# Fitting a nanobody to a cupin surface

How does a binder grip a surface where charged and greasy groups lie side by side? At this site, arginines and aspartates in loops border strands carrying alanine and isoleucine. Covering nonpolar atoms usually pays, while taking water from a charge is costly unless a partner replaces it.

The target is a predicted cupin-superfamily enzyme from Serpentinimonas maccroryi, possibly just one domain of it: MSEHDLFRFGPLPSGEPELSRPRRDRRIAGLPLRQTWDLLDAPLQGARTFSTGLWRCEVGEWAIAFGPTEREVFTVLEGRCRIRRDDGSHVEAGPGQTIHIPPGFTGSFQVLEAVLKVYVIVE

The starting binder is a 120-residue nanobody: EVQLVESGGGLVQAGGSLRLSCAASGFTFSGFNMTWYRQAPGKEREWVAAIKPDGSTYYADSVKGRFTISRDNSKNTVYLQMNSLKPEDTAVYYCNVMEVYAGGSIKLYWGQGTQVTVSS

Structure prediction before any mutation:
């Protein structure tokens, strides 16, 4: 997608995703396959980037750490997930619900029921 | 090198108690959150309890009121006191620490685990 075009996407992904799994040293539970349809990566001022797309993930859990300028907002379209803080407390989201992950966050991403989400990341 | 070594597991009857220990080395123990997880047969590993450097403690709902996490920074050791044990507490118990490096890199370290078996 060109950063200069108006476009619409979702709720279902189309085309070939990038595939990944959580690294072994970040894995807490399961061996979830992650599928990423990264539809736009656009430059912002100060060498930052704006990214948006769709993402699927199987049941599992892995540790996450966000950089000092990294921020994500995502809306769950299918399934259910939790963002767990270092103290074990969490925020949970199911279909239609949105989570914000702030810069510098450390904790885990837990998929309880296979997830489809739309995301926006600035970093 | 970060090392975590759990001990204190065993066989106990329902209603009984056990105290688990996790001896830590290779990092500045007093500055890190320490966490217990467990994994029952055929289930995913699950979070149980955590303790912060300031002594604040947090528990999964399933163990609240029965389990107590504590730490002794002079011995680089975290403990899990498990009271009123139930058969559903049967699991391998793991000690865990999360290291976060500059630039947002993250690494989890796990001990080998200690088996807890609660018979009815």
């Amino acid at each position: 997608m060109s950063e200069h075009d108006l476009f619409r996407f979702g709720p279902l992904p189309s085309g070939e995703p990038e595939l990944s799994r959580p690294r072994r040293d970040r894995r807490i539970a399961g061996l979830p396959l992650r599928q990423t349809w990264d539809l736009l990566d656009a430059p912002l001022q100060g060498a930052r980037t704006f990214s948006t797309g769709l993402w699927r993930c199987e049941v599992g859990e892995w540790a996450i750490a966000f950089g000092p300028t990294e921020r994500e907002v995502f809306t769950v379209l299918e399934g259910r997930c939790r963002i767990r803080r270092d103290d074990g407390s969490h925020v949970e989201a199911g279909p239609g619900q949105t989570i914000h992950i702030p810069p510098g966050f450390t904790g885990s991403f837990q998929v309880l029921e296979a997830v489809l989400k739309v995301y926006v990341i600035v970093e | 090198e970060v090392q975590l070594v759990e001990s204190g597991g065993g066989l106990v009857q329902a209603g009984g108690s056990l105290r688990l220990s996790c001896a830590a080395s290779g990092f500045t123990f007093s500055g890190f959150n320490m966490t217990w997880y467990r994994q029952a047969p055929g289930k995913e590993r699950e979070w149980v309890a955590a303790i912060k450097p300031d002594g604040s403690t947090y528990y999964a709902d399933s163990v609240k009121g029965r389990f107590t996490i504590s730490r002794d920074n002079s011995k680089n050791t975290v403990y899990l006191q498990m009271n009123s044990l139930k058969p559903e507490d049967t699991a391998v118990y793991y000690c865990n620490v999360m290291e976060v490096y500059a630039g947002g890199s993250i690494k989890l370290y796990w001990g080998q685990g200690t088996q807890v078996t609660v018979s009815s």

Every structure and binding outcome here is a computed prediction, with nothing measured. Residues are numbered sequentially along each chain, not by an antibody scheme. All substitutions are in the binder, and each mutant is compared with its parent, the best design so far.

## 1. p.Tyr58Gly

Q: With p.Tyr58Gly in CDR2, is the modelled complex more or less stable?

A: About equally stable. Tyrosine rests against the target's Asp87, which glycine hardly reaches. Binder Asn33 gains a hydrogen bond to target Asp86, perhaps compensating. The parent stays.

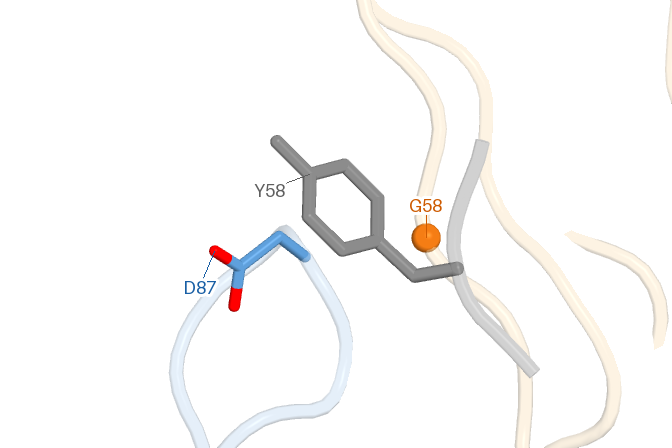
p.Tyr58Gly beside Asp87, with the old side chain gray, the new orange and target residues blue. Throughout, dashed lines are the polar contacts of just the one model drawn; some don't hold up in repeat predictions, and the text doesn't count them.

## 2. p.Ile106Ala

Q: Claim: p.Ile106Ala, in CDR3, makes a better predicted binder. Agree or disagree?

A: Agree. Alanine keeps the backbone hydrogen bond to target Arg26 but gives up isoleucine's packing against Arg26, Ala63, Ile64 and Ala65. The contacts do not explain the gain. This mutant becomes the parent.

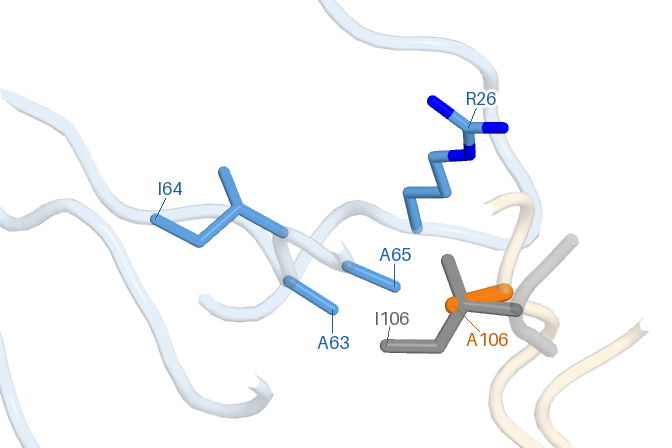
p.Ile106Ala with target Arg26, Ala63, Ile64 and Ala65.

## 3. p.Gly104Val

Q: Is p.Gly104Val, in CDR3, predicted to harm or help the complex?

A: To harm it, so glycine stays. Glycine only grazes target Ala65, Phe66 and Gly67, whereas valine presses against Gly67. The loop may need a backbone shape that glycine adopts more easily than branched valine.

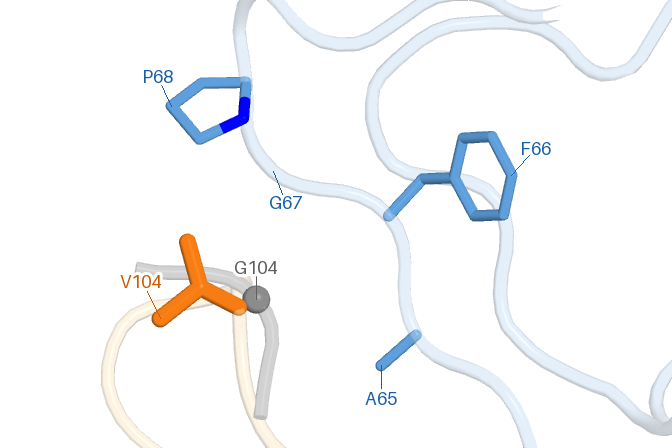
p.Gly104Val with target Ala65, Phe66, Gly67 and Pro68.

## 4. p.Lys107Asn

Q: Does p.Lys107Asn, in CDR3, leave predicted affinity intact?

A: No, it drops sharply. Both side chains lie against target Asp25, and asparagine even adds a hydrogen bond to target Arg23. Losing a positive charge near the aspartate may matter, although lysine shows no salt bridge there. Lysine stays.

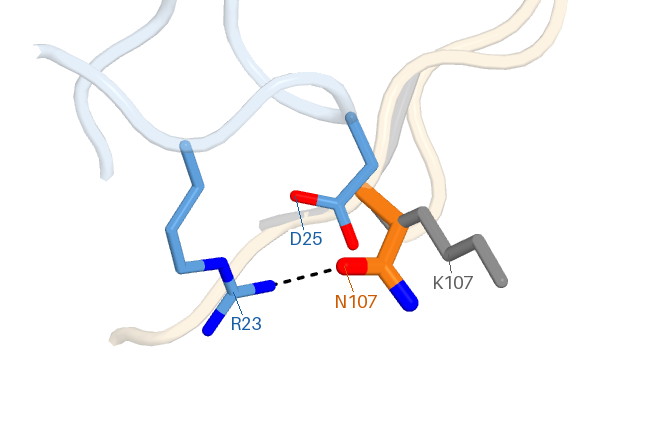
p.Lys107Asn with target Arg23 and Asp25.

## 5. p.Leu108Tyr

Q: Should we prioritize p.Leu108Tyr, in CDR3, when choosing binders to make?

A: No, predicted binding falls steeply. Leucine forms a backbone-to-backbone hydrogen bond with target Asp25 and nestles among Arg26, Ile28 and Ala63. The tyrosine mutant cannot be placed with confidence, suggesting that its ring suits this space poorly.

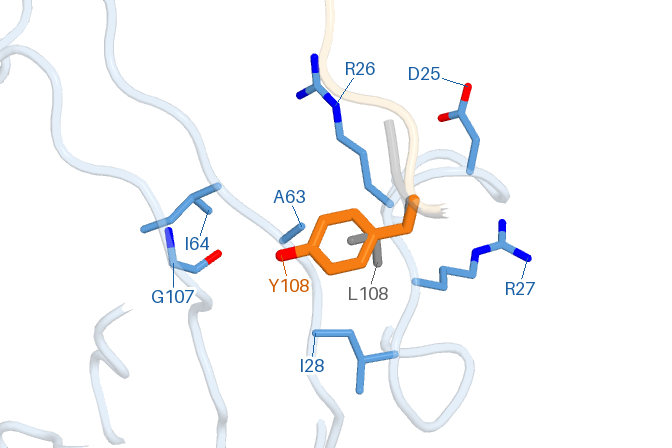
p.Leu108Tyr laid onto the parent's pose, near target Asp25, Arg26, Ile28 and Ala63.

## 6. p.Met98Val

Q: Would p.Met98Val, in CDR3, make the modelled complex more or less stable?

A: Much less stable. Methionine touches target Gly107, while the valine mutant has no reliable binding arrangement. Both residues are nonpolar, so methionine's reach and flexibility may be what counts. The parent stays.

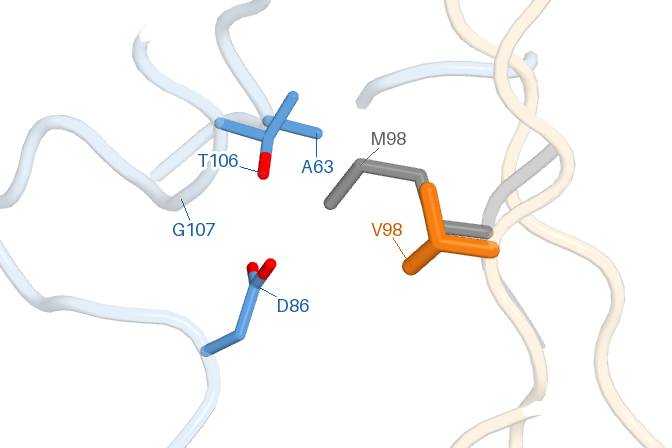
p.Met98Val with target Ala63, Asp86, Thr106 and Gly107.

## 7. p.Leu108Gln

Q: Claim: p.Leu108Gln improves predicted binding. Agree or disagree?

A: Disagree; it is far worse, and the mutant's position on the target is uncertain. Glutamine is close to leucine in size, so bulk alone seems insufficient to explain this position. A polar amide probably makes a poor neighbour for target Ile28 and Ala63.

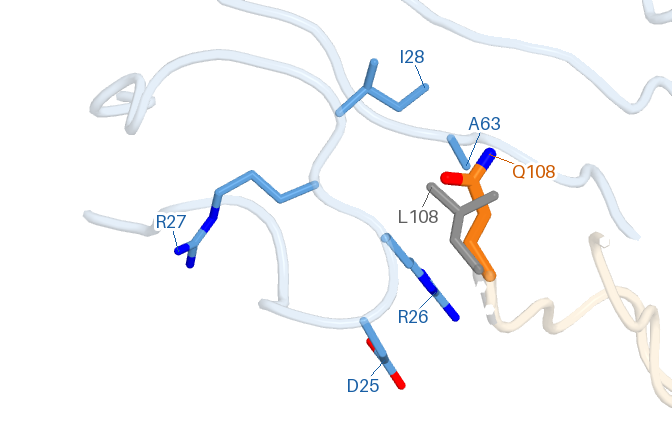
p.Leu108Gln with target Asp25, Arg26, Arg27, Ile28 and Ala63.

## 8. p.Tyr58Asn and p.Ala106Trp

Q: Together, are p.Tyr58Asn in CDR2 and p.Ala106Trp in CDR3 predicted to be harmful or helpful?

A: Helpful, and both pass into the new parent. Asn58 trades tyrosine's packing on target Asp87 for a hydrogen bond to that residue's backbone. Trp106 keeps the backbone bond to target Arg26, spreads across Arg26, Ala63, Ile64 and Ala65, and adds a hydrogen bond to the Ala63 backbone. Tryptophan offers both a broad nonpolar face and a ring NH, which may suit this patch.

Meanwhile, binder Met98 shifts from target Gly107 to Ala63, and binder Val100 leaves target Thr106. Because the substitutions arrive together, neither can take the credit alone.

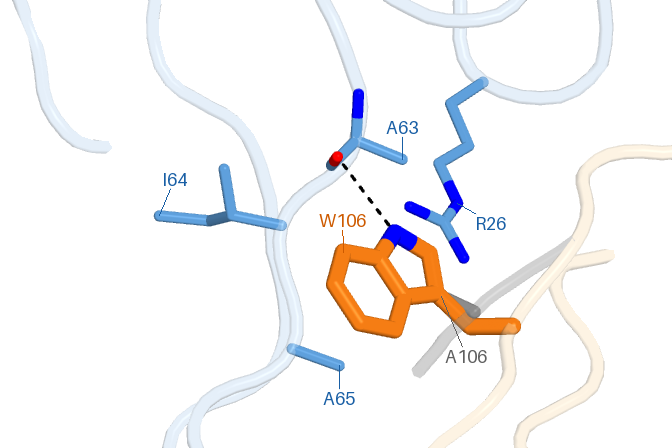
p.Ala106Trp with target Arg26, Ala63, Ile64 and Ala65.

## 9. p.Asn58Leu

Q: Does predicted affinity survive p.Asn58Leu intact?

A: No, it drops. Leucine contacts target Asp87, Gly88 and Ser89 but cannot supply asparagine's hydrogen bond to the Asp87 backbone. The parent's bond between binder Asn33 and target Asp86 also disappears. Extra packing apparently does not repay these polar losses, so asparagine stays.

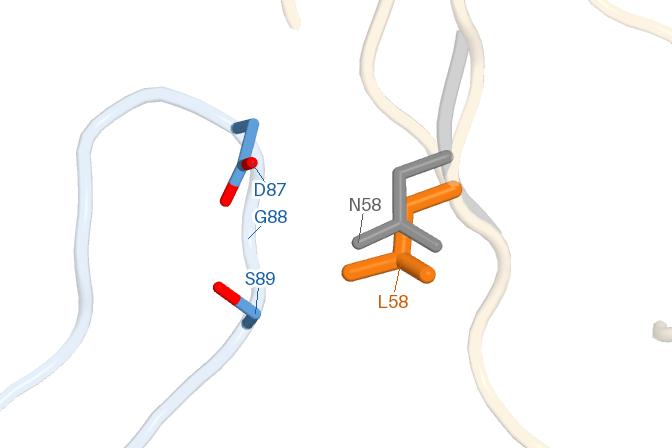
p.Asn58Leu with target Asp87, Gly88 and Ser89.

## 10. p.Asn33Tyr

Q: Does p.Asn33Tyr, in CDR1, deserve priority among binders to make?

A: No, expected binding falls a long way. Asparagine hydrogen-bonds to target Asp86, while tyrosine leaves the complex without a trustworthy model. The lost bond, the larger ring or both could be responsible. The parent stays.

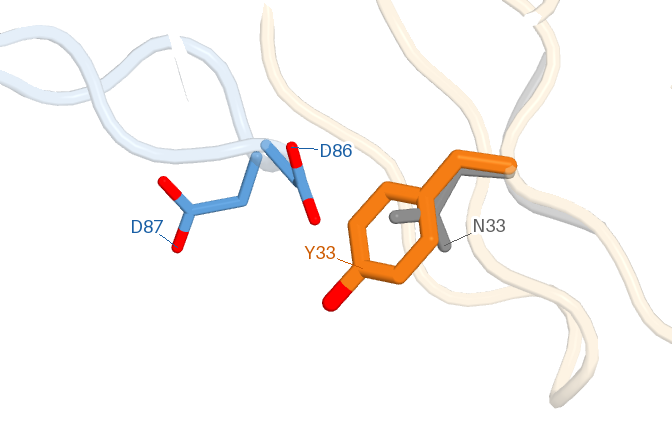
p.Asn33Tyr with target Asp86 and Asp87.

## 11. p.Met98Val

Q: In the current parent, does p.Met98Val make the predicted complex more or less stable?

A: Far less stable, again without a dependable docking position. Methionine now lies against target Ala63 and Ala65. Valine fares badly in both settings, supporting the idea that a short, branched chain cannot do this job.

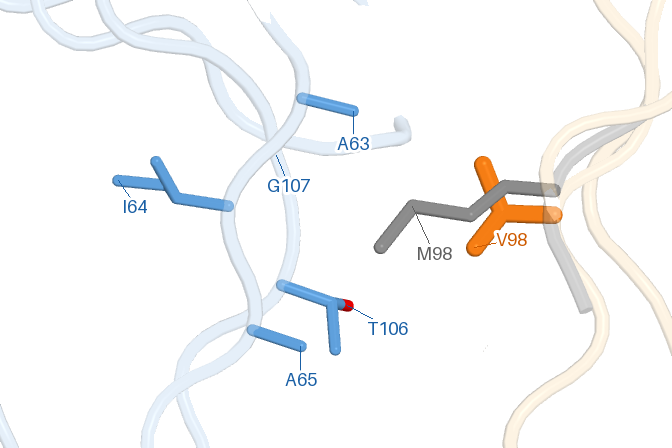
p.Met98Val with target Ala63, Ile64, Ala65, Thr106 and Gly107.

## 12. p.Ser105Glu

Q: Claim: p.Ser105Glu, in CDR3, gives a better binder in the model. Agree or disagree?

A: Agree, and it becomes the parent. Serine merely brushes target Arg23 and Arg26, but glutamate forms salt bridges with both. These seem to outweigh the like charge of nearby target Asp25. Binder Asn33 loses its bond to target Asp86, so that bond appears dispensable.

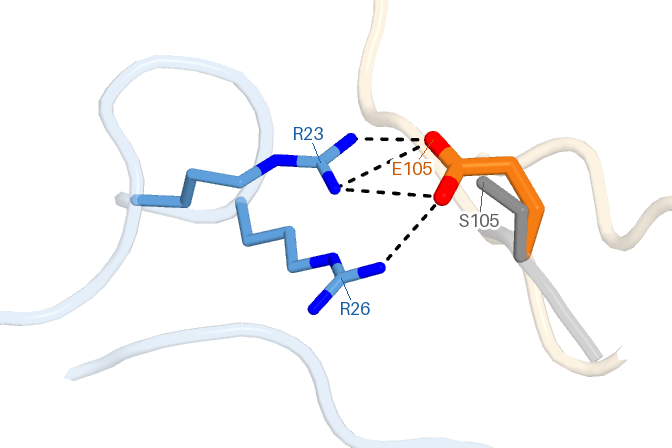
p.Ser105Glu with target Arg23 and Arg26.

## 13. p.Leu108Arg

Q: Is p.Leu108Arg expected to help or harm the complex?

A: To harm it greatly, with no convincing bound structure emerging. Arginine would bring a positive charge to where leucine meets target Arg26, Ile28 and Ala63. Like tyrosine and glutamine, it introduces a polar group where a compact hydrocarbon seems preferred. Leucine stays.

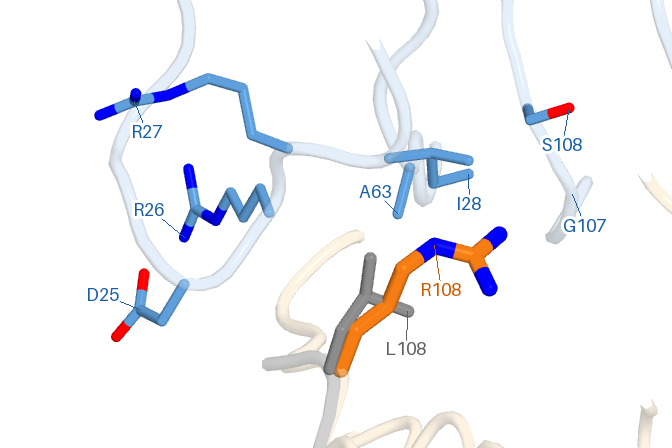
p.Leu108Arg laid onto the parent's pose, near target Asp25, Arg26, Ile28 and Ala63.

## 14. p.Trp106Gln

Q: Is predicted affinity left intact by p.Trp106Gln?

A: No, it plunges, and the binding mode becomes unclear. Glutamine can donate hydrogen bonds but lacks tryptophan's broad face for covering target Arg26, Ala63, Ile64 and Ala65. Since little alanine is accepted here in an earlier parent, polarity may matter more than lost size. Tryptophan stays.

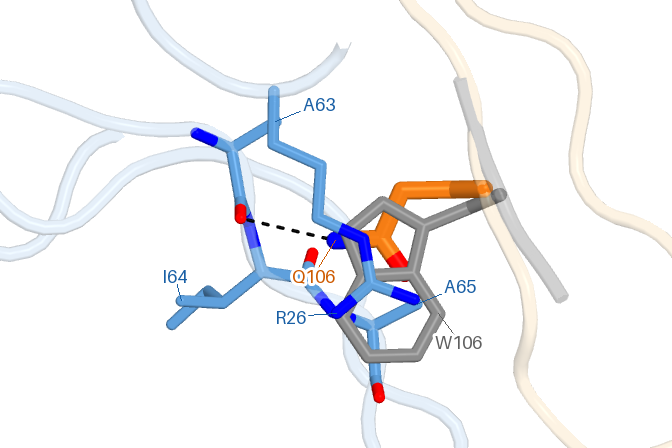
p.Trp106Gln with target Arg26, Ala63, Ile64 and Ala65.

## 15. p.Glu105Tyr

Q: Should we put p.Glu105Tyr high on the list to make?

A: No, computed binding is much weaker. Tyrosine forfeits the salt bridges to target Arg23 and Arg26 and only skims Arg26. Binder Met98 regains contact with target Ala65, apparently too little to offset the lost charge pairing. The parent stays.

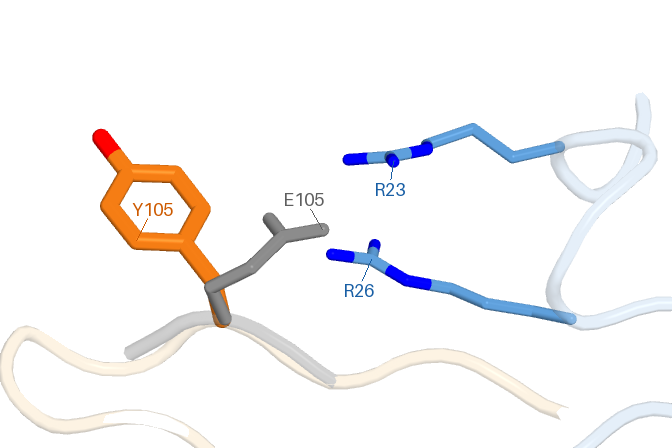
p.Glu105Tyr with target Arg23 and Arg26.

## What this target wants

The best design carries p.Tyr58Asn, p.Ser105Glu and p.Ile106Trp relative to the start. It is predicted to bind far better, through a confidently modelled interface.

Its sequence is: EVQLVESGGGLVQAGGSLRLSCAASGFTFSGFNMTWYRQAPGKEREWVAAIKPDGSTNYADSVKGRFTISRDNSKNTVYLQMNSLKPEDTAVYYCNVMEVYAGGEWKLYWGQGTQVTVSS

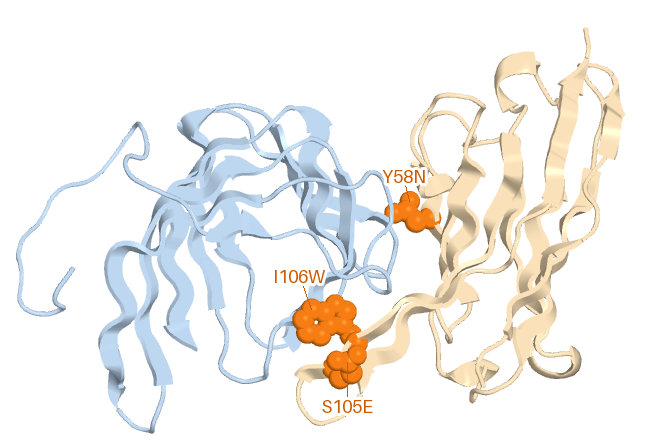
The final complex, with the target pale blue, the binder pale orange and side chains that differ from the start as orange spheres.

The predictions favor a CDR3 that meets charge with charge and nonpolar surface with nonpolar side chains. Binder position 105 wants a negative charge for target Arg23 and Arg26, and 107 prefers lysine to asparagine beside target Asp25. Position 106 does well with nonpolar residues, with tryptophan covering target Ala63 to Ala65 in the best design. Position 108 wants leucine against target Ile28, and 98 a long, flexible methionine near target Ala63.

The target's acidic loop seems to prefer polar partners. Binder Asn58 bonds to the backbone of target Asp87, and binder Lys52 forms a salt bridge with its side chain. Framework contacts, untested by substitution, complete the grip: Tyr37 and Trp110 on target Ile28, Glu44 on target Ala29 and Gly30, and Trp47 on target Arg84 and Gly88.

The predictions argue against polar or charged groups at binder position 108, glutamine at 106, valine at 98 or 104, tyrosine at 33 or 105, and leucine in place of Asn58. An added contact does not by itself improve predicted binding, so ask whether its chemistry fits and what it replaces.